# Nanobody mutations against the UPF0179 protein Cmaq_1008

Target, Cmaq_1008 from Thermoproteaceae (possibly a single domain of the protein): MVTVTLISKPQARVGGNFRVIKIPEECYRCKLYGICMGRLRPGRAYRITEVRPLKYPSPYKCLLNGDEMVPVVVEEENLILPIKLPYIIEGSITSFDKSWCICHPCPSEEALPSRVKIIKVIDRRQCGSGWFFLVEAKPLD

Starting nanobody, numbered sequentially along the chain: QVQLVESGGGLVQPGRSLRLSCAASGYNIGDDIMAWYRQAPGKQRELVASITPGGSTDYADSVKGRFTISRDNGKNTVYLQMNSLKPEDTAVYYCNVALYDYWGQGTQVTVSS

The two are predicted to dock like this:
């Protein structure tokens, strides 16, 4: 079962994506918080897999911009993460160590997964006197 | 399997009151916005009242001060108290869980002198 949230009607299309950088302060006071931004993690990106347009006029309006809001089903997008291990295998599951983020920008600490599935090795890059793998990874948490 | 069942409709004279109930099963109503909509013959279905998980309520202008939405999470039931009923309140009333597009079958309210 996937996450259901609200998004502005103009952005509500299957295949659309968005990133939650920082939850606006106004959203914490919005009556829709718990079914909108409160279901999303800062620092994560999402892809819309289903749009559930309301058949009838609804009370869902965004406090920030007044847009009509529409329920959507979203999946988290994969992350781009540094992995500082001697080698890695695509398709394997590994624990993520946040100390590796010194080698490459990471999502905020609150958004970092503890475990990931390695989807694709993108590159191998230098970090100090050593090396790391830059990967596309599916967060398991 | 989510099921919403409305009840409490009927034929009443203007100025009287009715209380509608919406019993839910297979879903915890406390987690989402619950709403009442109504549809008069030949008209589009319109929002009447809504209640958020936090208890904030909203009402159509035509019913403010007369209708009250409430919720009993222990009974998994949403209510619509309808006071001072008018002929223009005549409609089929529907219960809705907006995030999942779940609807009841409706209950008829007829206000006739």

All structures and binding changes here come from computation on predicted interfaces, and none is measured.

## Trial 1: S56Y

S56Y replaces a small serine in the binder's CDR2 with tyrosine. The starting design, which is the first incumbent, cannot be placed reliably on the target, so Ser56 has no known partners. If you make S56Y in this binder, predicted binding stays about where it was. The placement remains uncertain, which suggests that an aromatic ring here is not enough to anchor the nanobody. Ser56 stays.

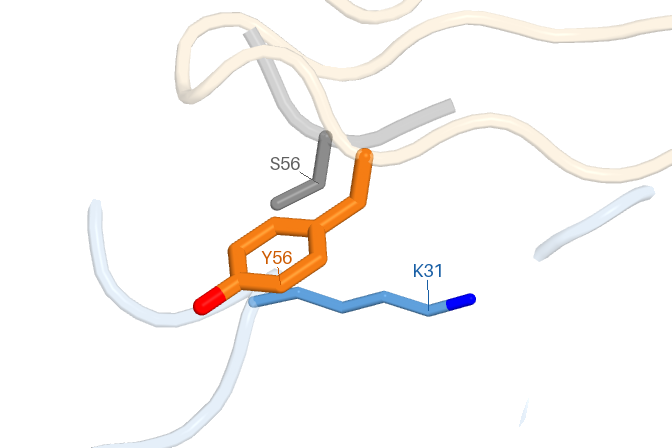
S56Y near target Lys31, with the old side chain in gray, the new one in orange and target residues in blue. Dashes in these pictures mark polar contacts in a single prediction; the text counts only contacts that most of the models share.

## Trial 2: D32Y

D32Y exchanges an acidic CDR1 residue, whose contacts are likewise unknown, for tyrosine. Relative to the incumbent, the mutation is predicted to disfavor complex formation. The variant has no dependable binding orientation either, so contacts cannot say whether the lost charge or the added bulk is responsible. Asp32 is kept.

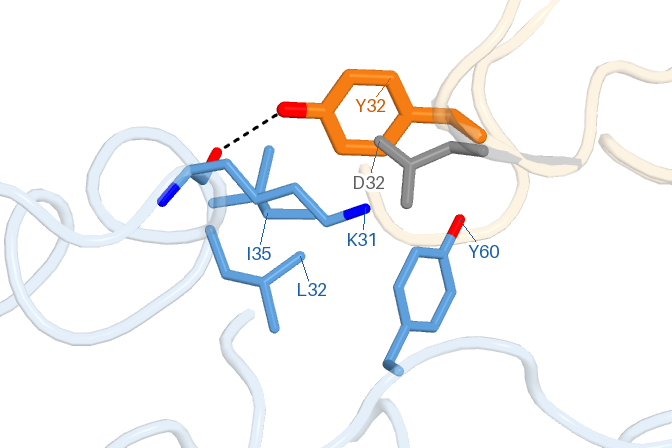
D32Y with target Lys31, Leu32, Ile35 and Tyr60, the old binder superimposed on the new pose.

## Trial 3: S50G

S50G removes the side chain of Ser50 in CDR2, another residue with no established partners. Modelled binding of this variant is weaker than that of the incumbent, and its position on the target is still unresolved. Glycine gives up a hydroxyl and makes the backbone more flexible, and either might be costly. The mutation is dropped.

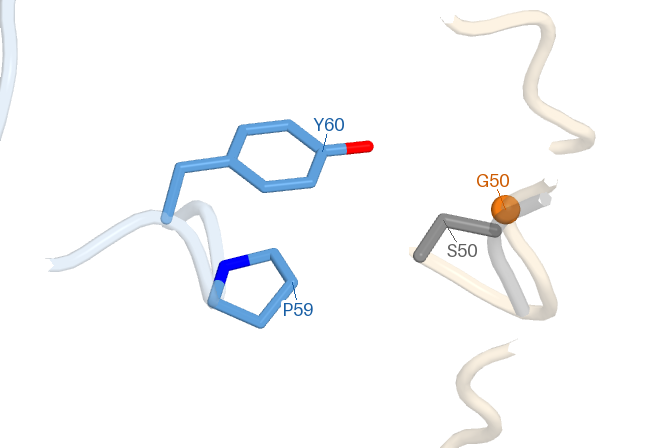
S50G beside target Pro59 and Tyr60.

## Trial 4: D31H

D31H puts histidine in place of the binder's Asp31, a CDR1 residue whose contacts cannot yet be assigned. The variant is predicted to bind the target about as well as the incumbent. No clear interface emerges, and this negative charge appears to matter little in the starting design. Asp31 remains.

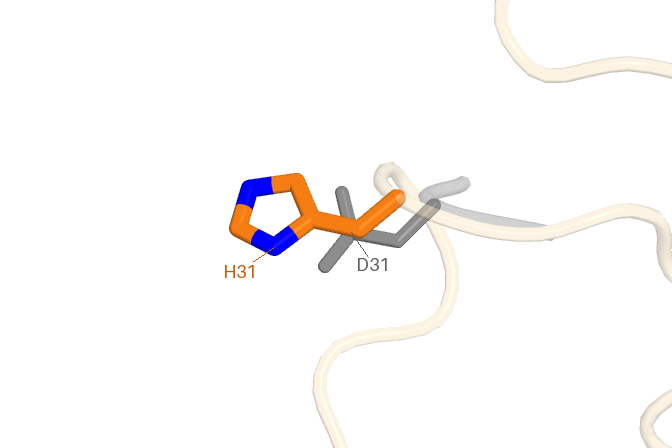
D31H, with no target residue close enough to be drawn.

## Trial 5: L99V

L99V shortens Leu99 in CDR3, whose partners are also undetermined at this stage, to a branched valine. Compared side by side, variant and incumbent are expected to bind about equally. The complex stays poorly defined, so the tie says little beyond the apparent tolerance of a conservative hydrophobic swap. Leu99 is retained.

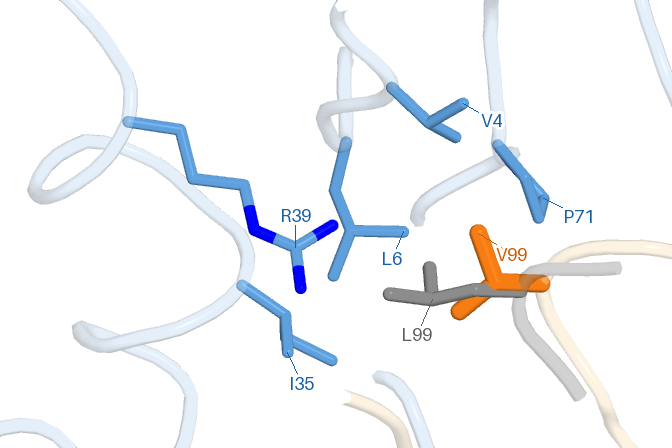
L99V among target Val4, Leu6, Ile35, Arg39 and Pro71.

## Trial 6: A98K

A98K replaces the methyl group of Ala98 in CDR3, which has no assignable contacts, with a long, positively charged side chain. With A98K, predicted binding weakens. The model still cannot settle on a placement. A charge may be unwelcome at this position, although there are no contacts to confirm it. The starting design remains the incumbent.

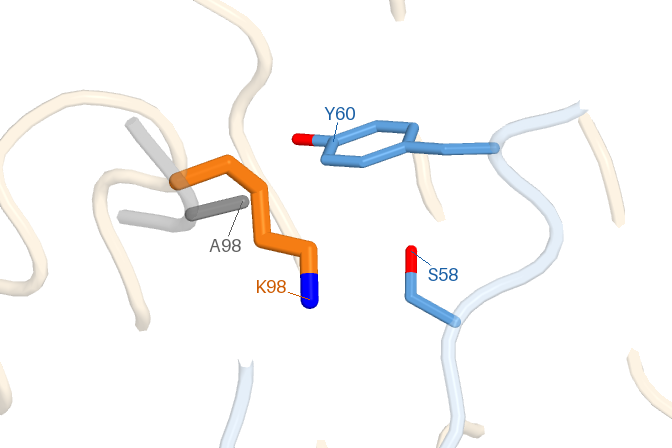
A98K near target Ser58 and Tyr60.

## Trial 7: A98Y

A98Y gives the same alanine, still without known partners, an aromatic ring and a hydroxyl. If you make this mutation, predicted binding goes up, and the nanobody now takes a well-defined position on the target.

Tyr98 rests against target Leu6, on a strand, and against Leu54 and Tyr60, in a loop. It also forms hydrogen bonds to target Ser58 and the backbone of Met69. Tyrosine probably suits this site because its ring covers nonpolar surface that alanine is too small to reach, while its hydroxyl can pair with nearby polar groups. A98Y is carried forward in the new incumbent.

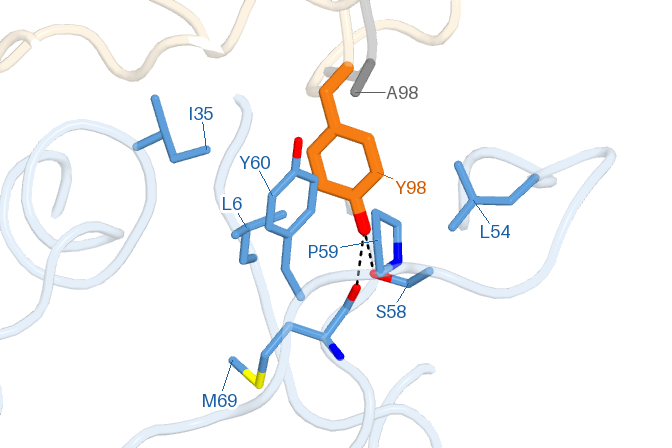
A98Y surrounded by target Leu6, Ile35, Leu54, Ser58, Pro59, Tyr60 and Met69.

## Trial 8: Y98R

Y98R substitutes arginine for the tyrosine that contacts target Leu6, Leu54 and Tyr60 and hydrogen bonds to Ser58 and Met69. Relative to the incumbent, it appears in the model to disfavor complex formation, and the defined placement is lost. Arginine is large and can donate hydrogen bonds, but its charge is probably hard to bury among these nonpolar residues. The earlier lysine result fits that reading. Tyr98 stays.

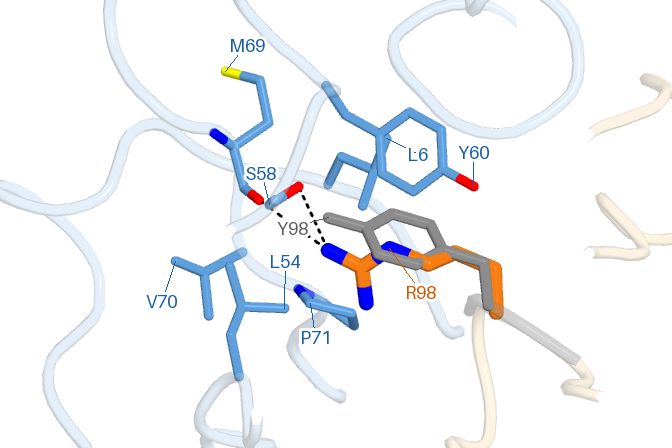
Y98R with target Leu6, Leu54, Ser58, Tyr60, Met69, Val70 and Pro71.

## Trial 9: I33Q, S50N and D58N

This trial puts amide side chains at three binder positions. In the incumbent, Ile33 of CDR1 lies against target Ile35 and Tyr60. In CDR2, Ser50 also touches Tyr60, and Asp58 forms a salt bridge with target Lys31. Computed binding of the triple variant is far weaker than that of the incumbent.

No trustworthy pose survives. The mutations make a hydrophobic contact polar, enlarge a small residue beside an aromatic ring and neutralize one half of an ion pair. Any of these could hurt, and the trial does not separate them. All three are discarded.

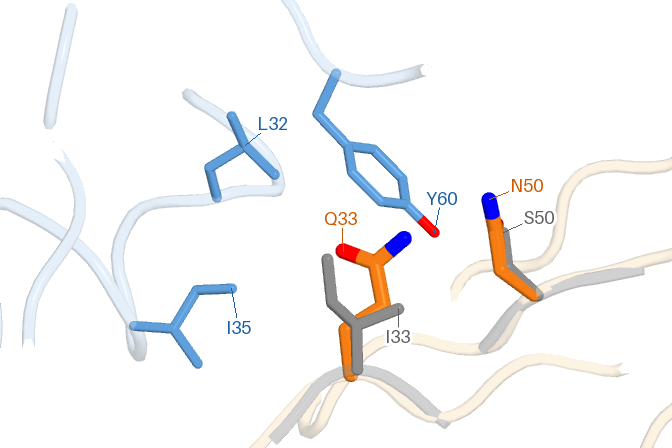
I33Q and S50N with target Leu32, Ile35 and Tyr60, the variant superimposed on the earlier design's pose.

## Trial 10: D101N

D101N removes the charge from Asp101 in CDR3, which only grazes target Pro53 and Lys55. The variant is expected to bind about as well as the incumbent. Asn101 makes similarly faint contact with target Pro53 and Leu54, and the binder's Tyr98 picks up a contact with target Ile35. Position 101 seems too peripheral for its charge to count for much. The incumbent keeps Asp101.

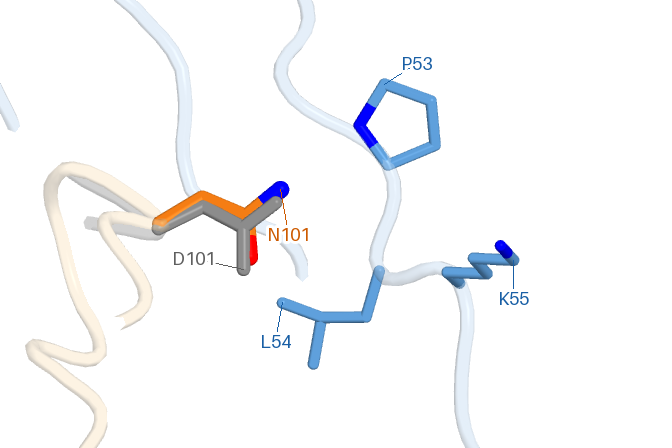
D101N next to target Pro53, Leu54 and Lys55.

## Trial 11: I33N

I33N changes only the binder isoleucine that sits against target Ile35 and Tyr60. Set against the incumbent, the variant is predicted to bind more weakly, and its orientation becomes uncertain. Asparagine is close to isoleucine in size but polar, so it probably makes a poor partner for this hydrophobic pair. A polar residue at position 33 can therefore be costly on its own, although that does not tell us how much glutamine contributed in trial 9. Ile33 is kept.

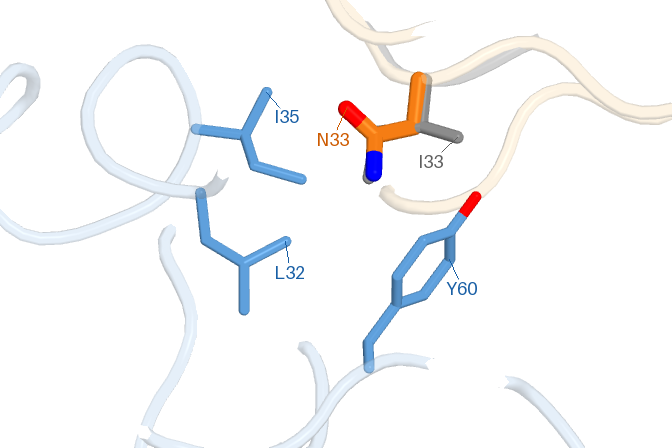
I33N facing target Leu32, Ile35 and Tyr60.

## Trial 12: Y100L

Y100L swaps a CDR3 tyrosine, which leans on the target's strand residues Val4 and Arg52, for the smaller leucine. With Y100L, predicted binding improves.

Leu100 only brushes Arg52. Two hydrogen bonds also disappear elsewhere, one from binder Arg45 to target Tyr56 and one from binder Tyr98 to target Ser58. These contact changes do not explain the gain. Leucine may let CDR3 settle more comfortably, but that is conjecture. The incumbent now carries A98Y and Y100L.

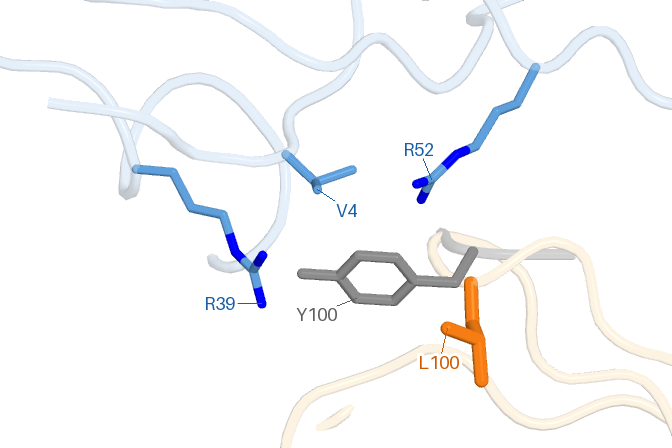
Y100L near target Val4, Arg39 and Arg52.

## Trial 13: Y98K

Y98K places lysine at position 98 of the updated incumbent. Here Tyr98 contacts target Leu6, Leu54, Tyr60 and Pro71 and hydrogen bonds to the Met69 backbone. If you make this mutation, predicted binding drops sharply, and the model no longer places the binder with confidence. As with the earlier lysine and arginine variants, the likely problem is a flexible, charged side chain in a largely nonpolar site that favors a ring. Tyr98 is retained.

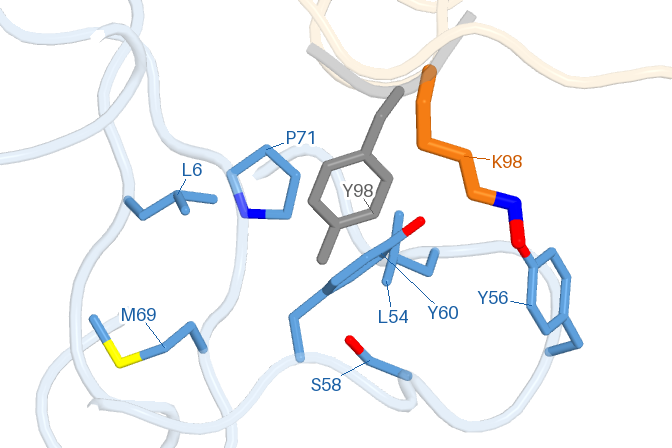
Y98K with target Leu6, Leu54, Tyr56, Ser58, Tyr60, Met69 and Pro71.

## Trial 14: I33M

I33M replaces the binder's branched Ile33, still in contact with target Ile35 and Tyr60, with an unbranched hydrophobic residue. Relative to the incumbent, it is computed to disfavor complex formation.

Met33 reaches the same two target residues, and binder Ser50 even gains a hydrogen bond to Tyr60, so the contacts alone do not account for the decline. Methionine has more flexibility to lose on binding and may fit less snugly. Taken with I33N, this suggests that the position depends on shape as well as hydrophobicity. Ile33 stays.

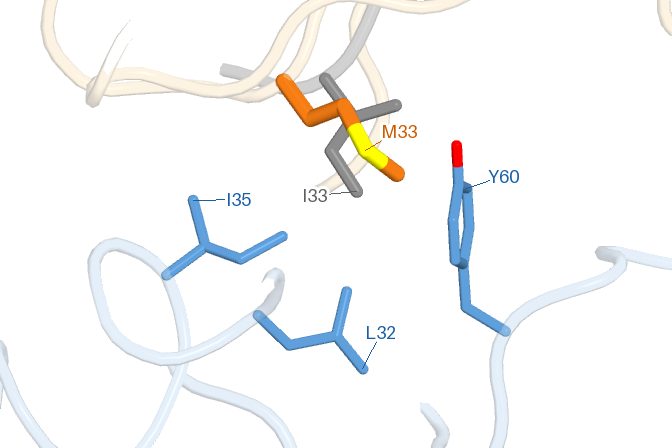
I33M against target Leu32, Ile35 and Tyr60.

## Trial 15: A35V, S50M and T52Y

These mutations enlarge three small binder residues. Ala35 in CDR1 lightly touches target Tyr60, Ser50 in CDR2 sits against the same ring, and Thr52 in CDR2 just reaches target Lys31. Predicted binding of the variant is much weaker than that of the incumbent.

The pose becomes unreliable. Crowding around target Tyr60 is a plausible cause, but no single mutation can be blamed. Serine has now fared better than glycine alone and better than asparagine or methionine in combinations, which is consistent with position 50 preferring a small hydroxyl-bearing residue. None of the three mutations is kept.

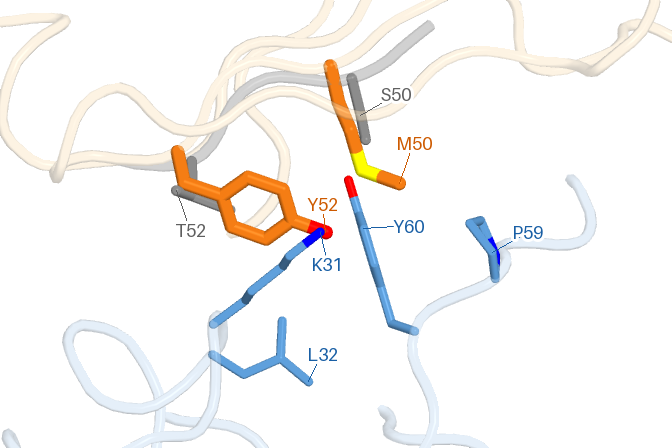
T52Y and S50M with target Lys31, Leu32, Pro59 and Tyr60.

## Trial 16: G54R, S56D and N96W

This trial combines two CDR2 mutations with one in CDR3. Binder Gly54 and Asn96 have no consistent target contacts, while Ser56 lies against target Lys31. The variant is predicted to bind the target far better than the incumbent.

Arg54 hydrogen bonds to the backbone of target Tyr28, in a helix, and Cys30, in the adjoining loop. Trp96 lies against target Pro59, and Asp56 has only marginal contact with Lys31. Arginine's long reach and hydrogen bond donors suit exposed backbone carbonyls, and tryptophan offers a broad face to a proline ring. Both plausibly help, but neither is tested alone, and the role of Asp56 is unclear.

The rest of the interface shifts too. Binder Ile33 gains contact with target Leu32, Ser50 gains contact with Pro59, and framework Tyr37 hydrogen bonds to the Pro57 backbone. Meanwhile, binder Asp31 loses a backbone hydrogen bond to target Arg39, and contacts lapse between binder Pro53 and target Ile35 and between binder Tyr98 and target Tyr60. All three mutations are carried forward.

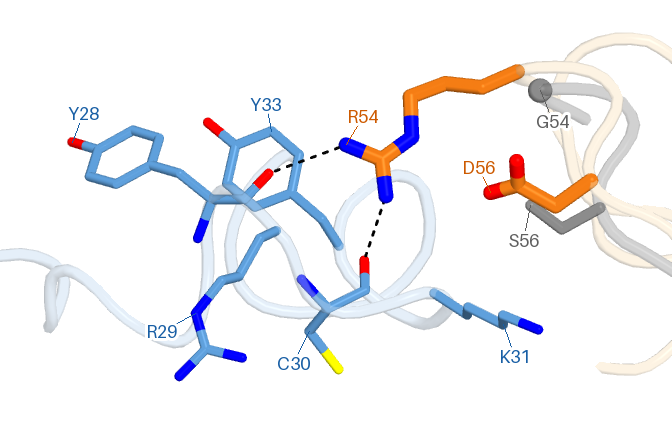
G54R and S56D with target Tyr28, Arg29, Cys30, Lys31 and Tyr33.

## The resulting design

The best design overall carries G54R, S56D, N96W, A98Y and Y100L. It is predicted to bind far better than the starting nanobody, and its interface is modelled with confidence.

Final sequence: QVQLVESGGGLVQPGRSLRLSCAASGYNIGDDIMAWYRQAPGKQRELVASITPRGDTDYADSVKGRFTISRDNGKNTVYLQMNSLKPEDTAVYYCWVYLLDYWGQGTQVTVSS

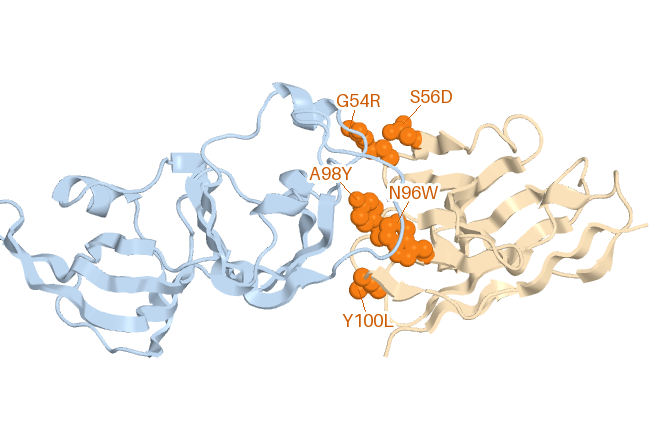
The whole final complex, with the target in pale blue, the binder in pale orange and side chains that differ from the start as orange spheres.

## What the predictions favor against this target

The clearest preference is for tyrosine at binder position 98. In the final model it contacts target Leu6, Leu32, Ile35, Leu54, Ser58, Pro59 and Pro71, with hydrogen bonds to Ser58 and the Met69 backbone. Beside it, Leu99 covers target Val4, Thr5, Leu6, Ile35 and Arg39, and its backbone hydrogen bonds to Arg52. Leucine is favored over tyrosine at position 100, for reasons that remain unclear.

The target loop around Pro59 and Tyr60 is the other center of the interface. The predictions favor a branched, hydrophobic Ile33 against target Leu32, Ile35 and Tyr60, with small Ser50 and Thr52 alongside Tyr60. Binder Trp96 and Leu47 cover Pro59, while framework Arg45 and Trp103 rest against target Tyr56. Polar links complete the site: binder Asp58 pairs with target Lys31 and hydrogen bonds to Tyr60, and Arg54 reaches the backbone of Tyr28 and Cys30. Evidence for Arg54, Trp96 and Asp58 comes only from modelled contacts and combined mutations.

The predictions argue against a positive charge at binder position 98, a polar or more flexible residue at 33, glycine at 50, and enlarging 35, 50 and 52 together. Tyrosine at 32 is also disfavored, though it is tested only in the starting design.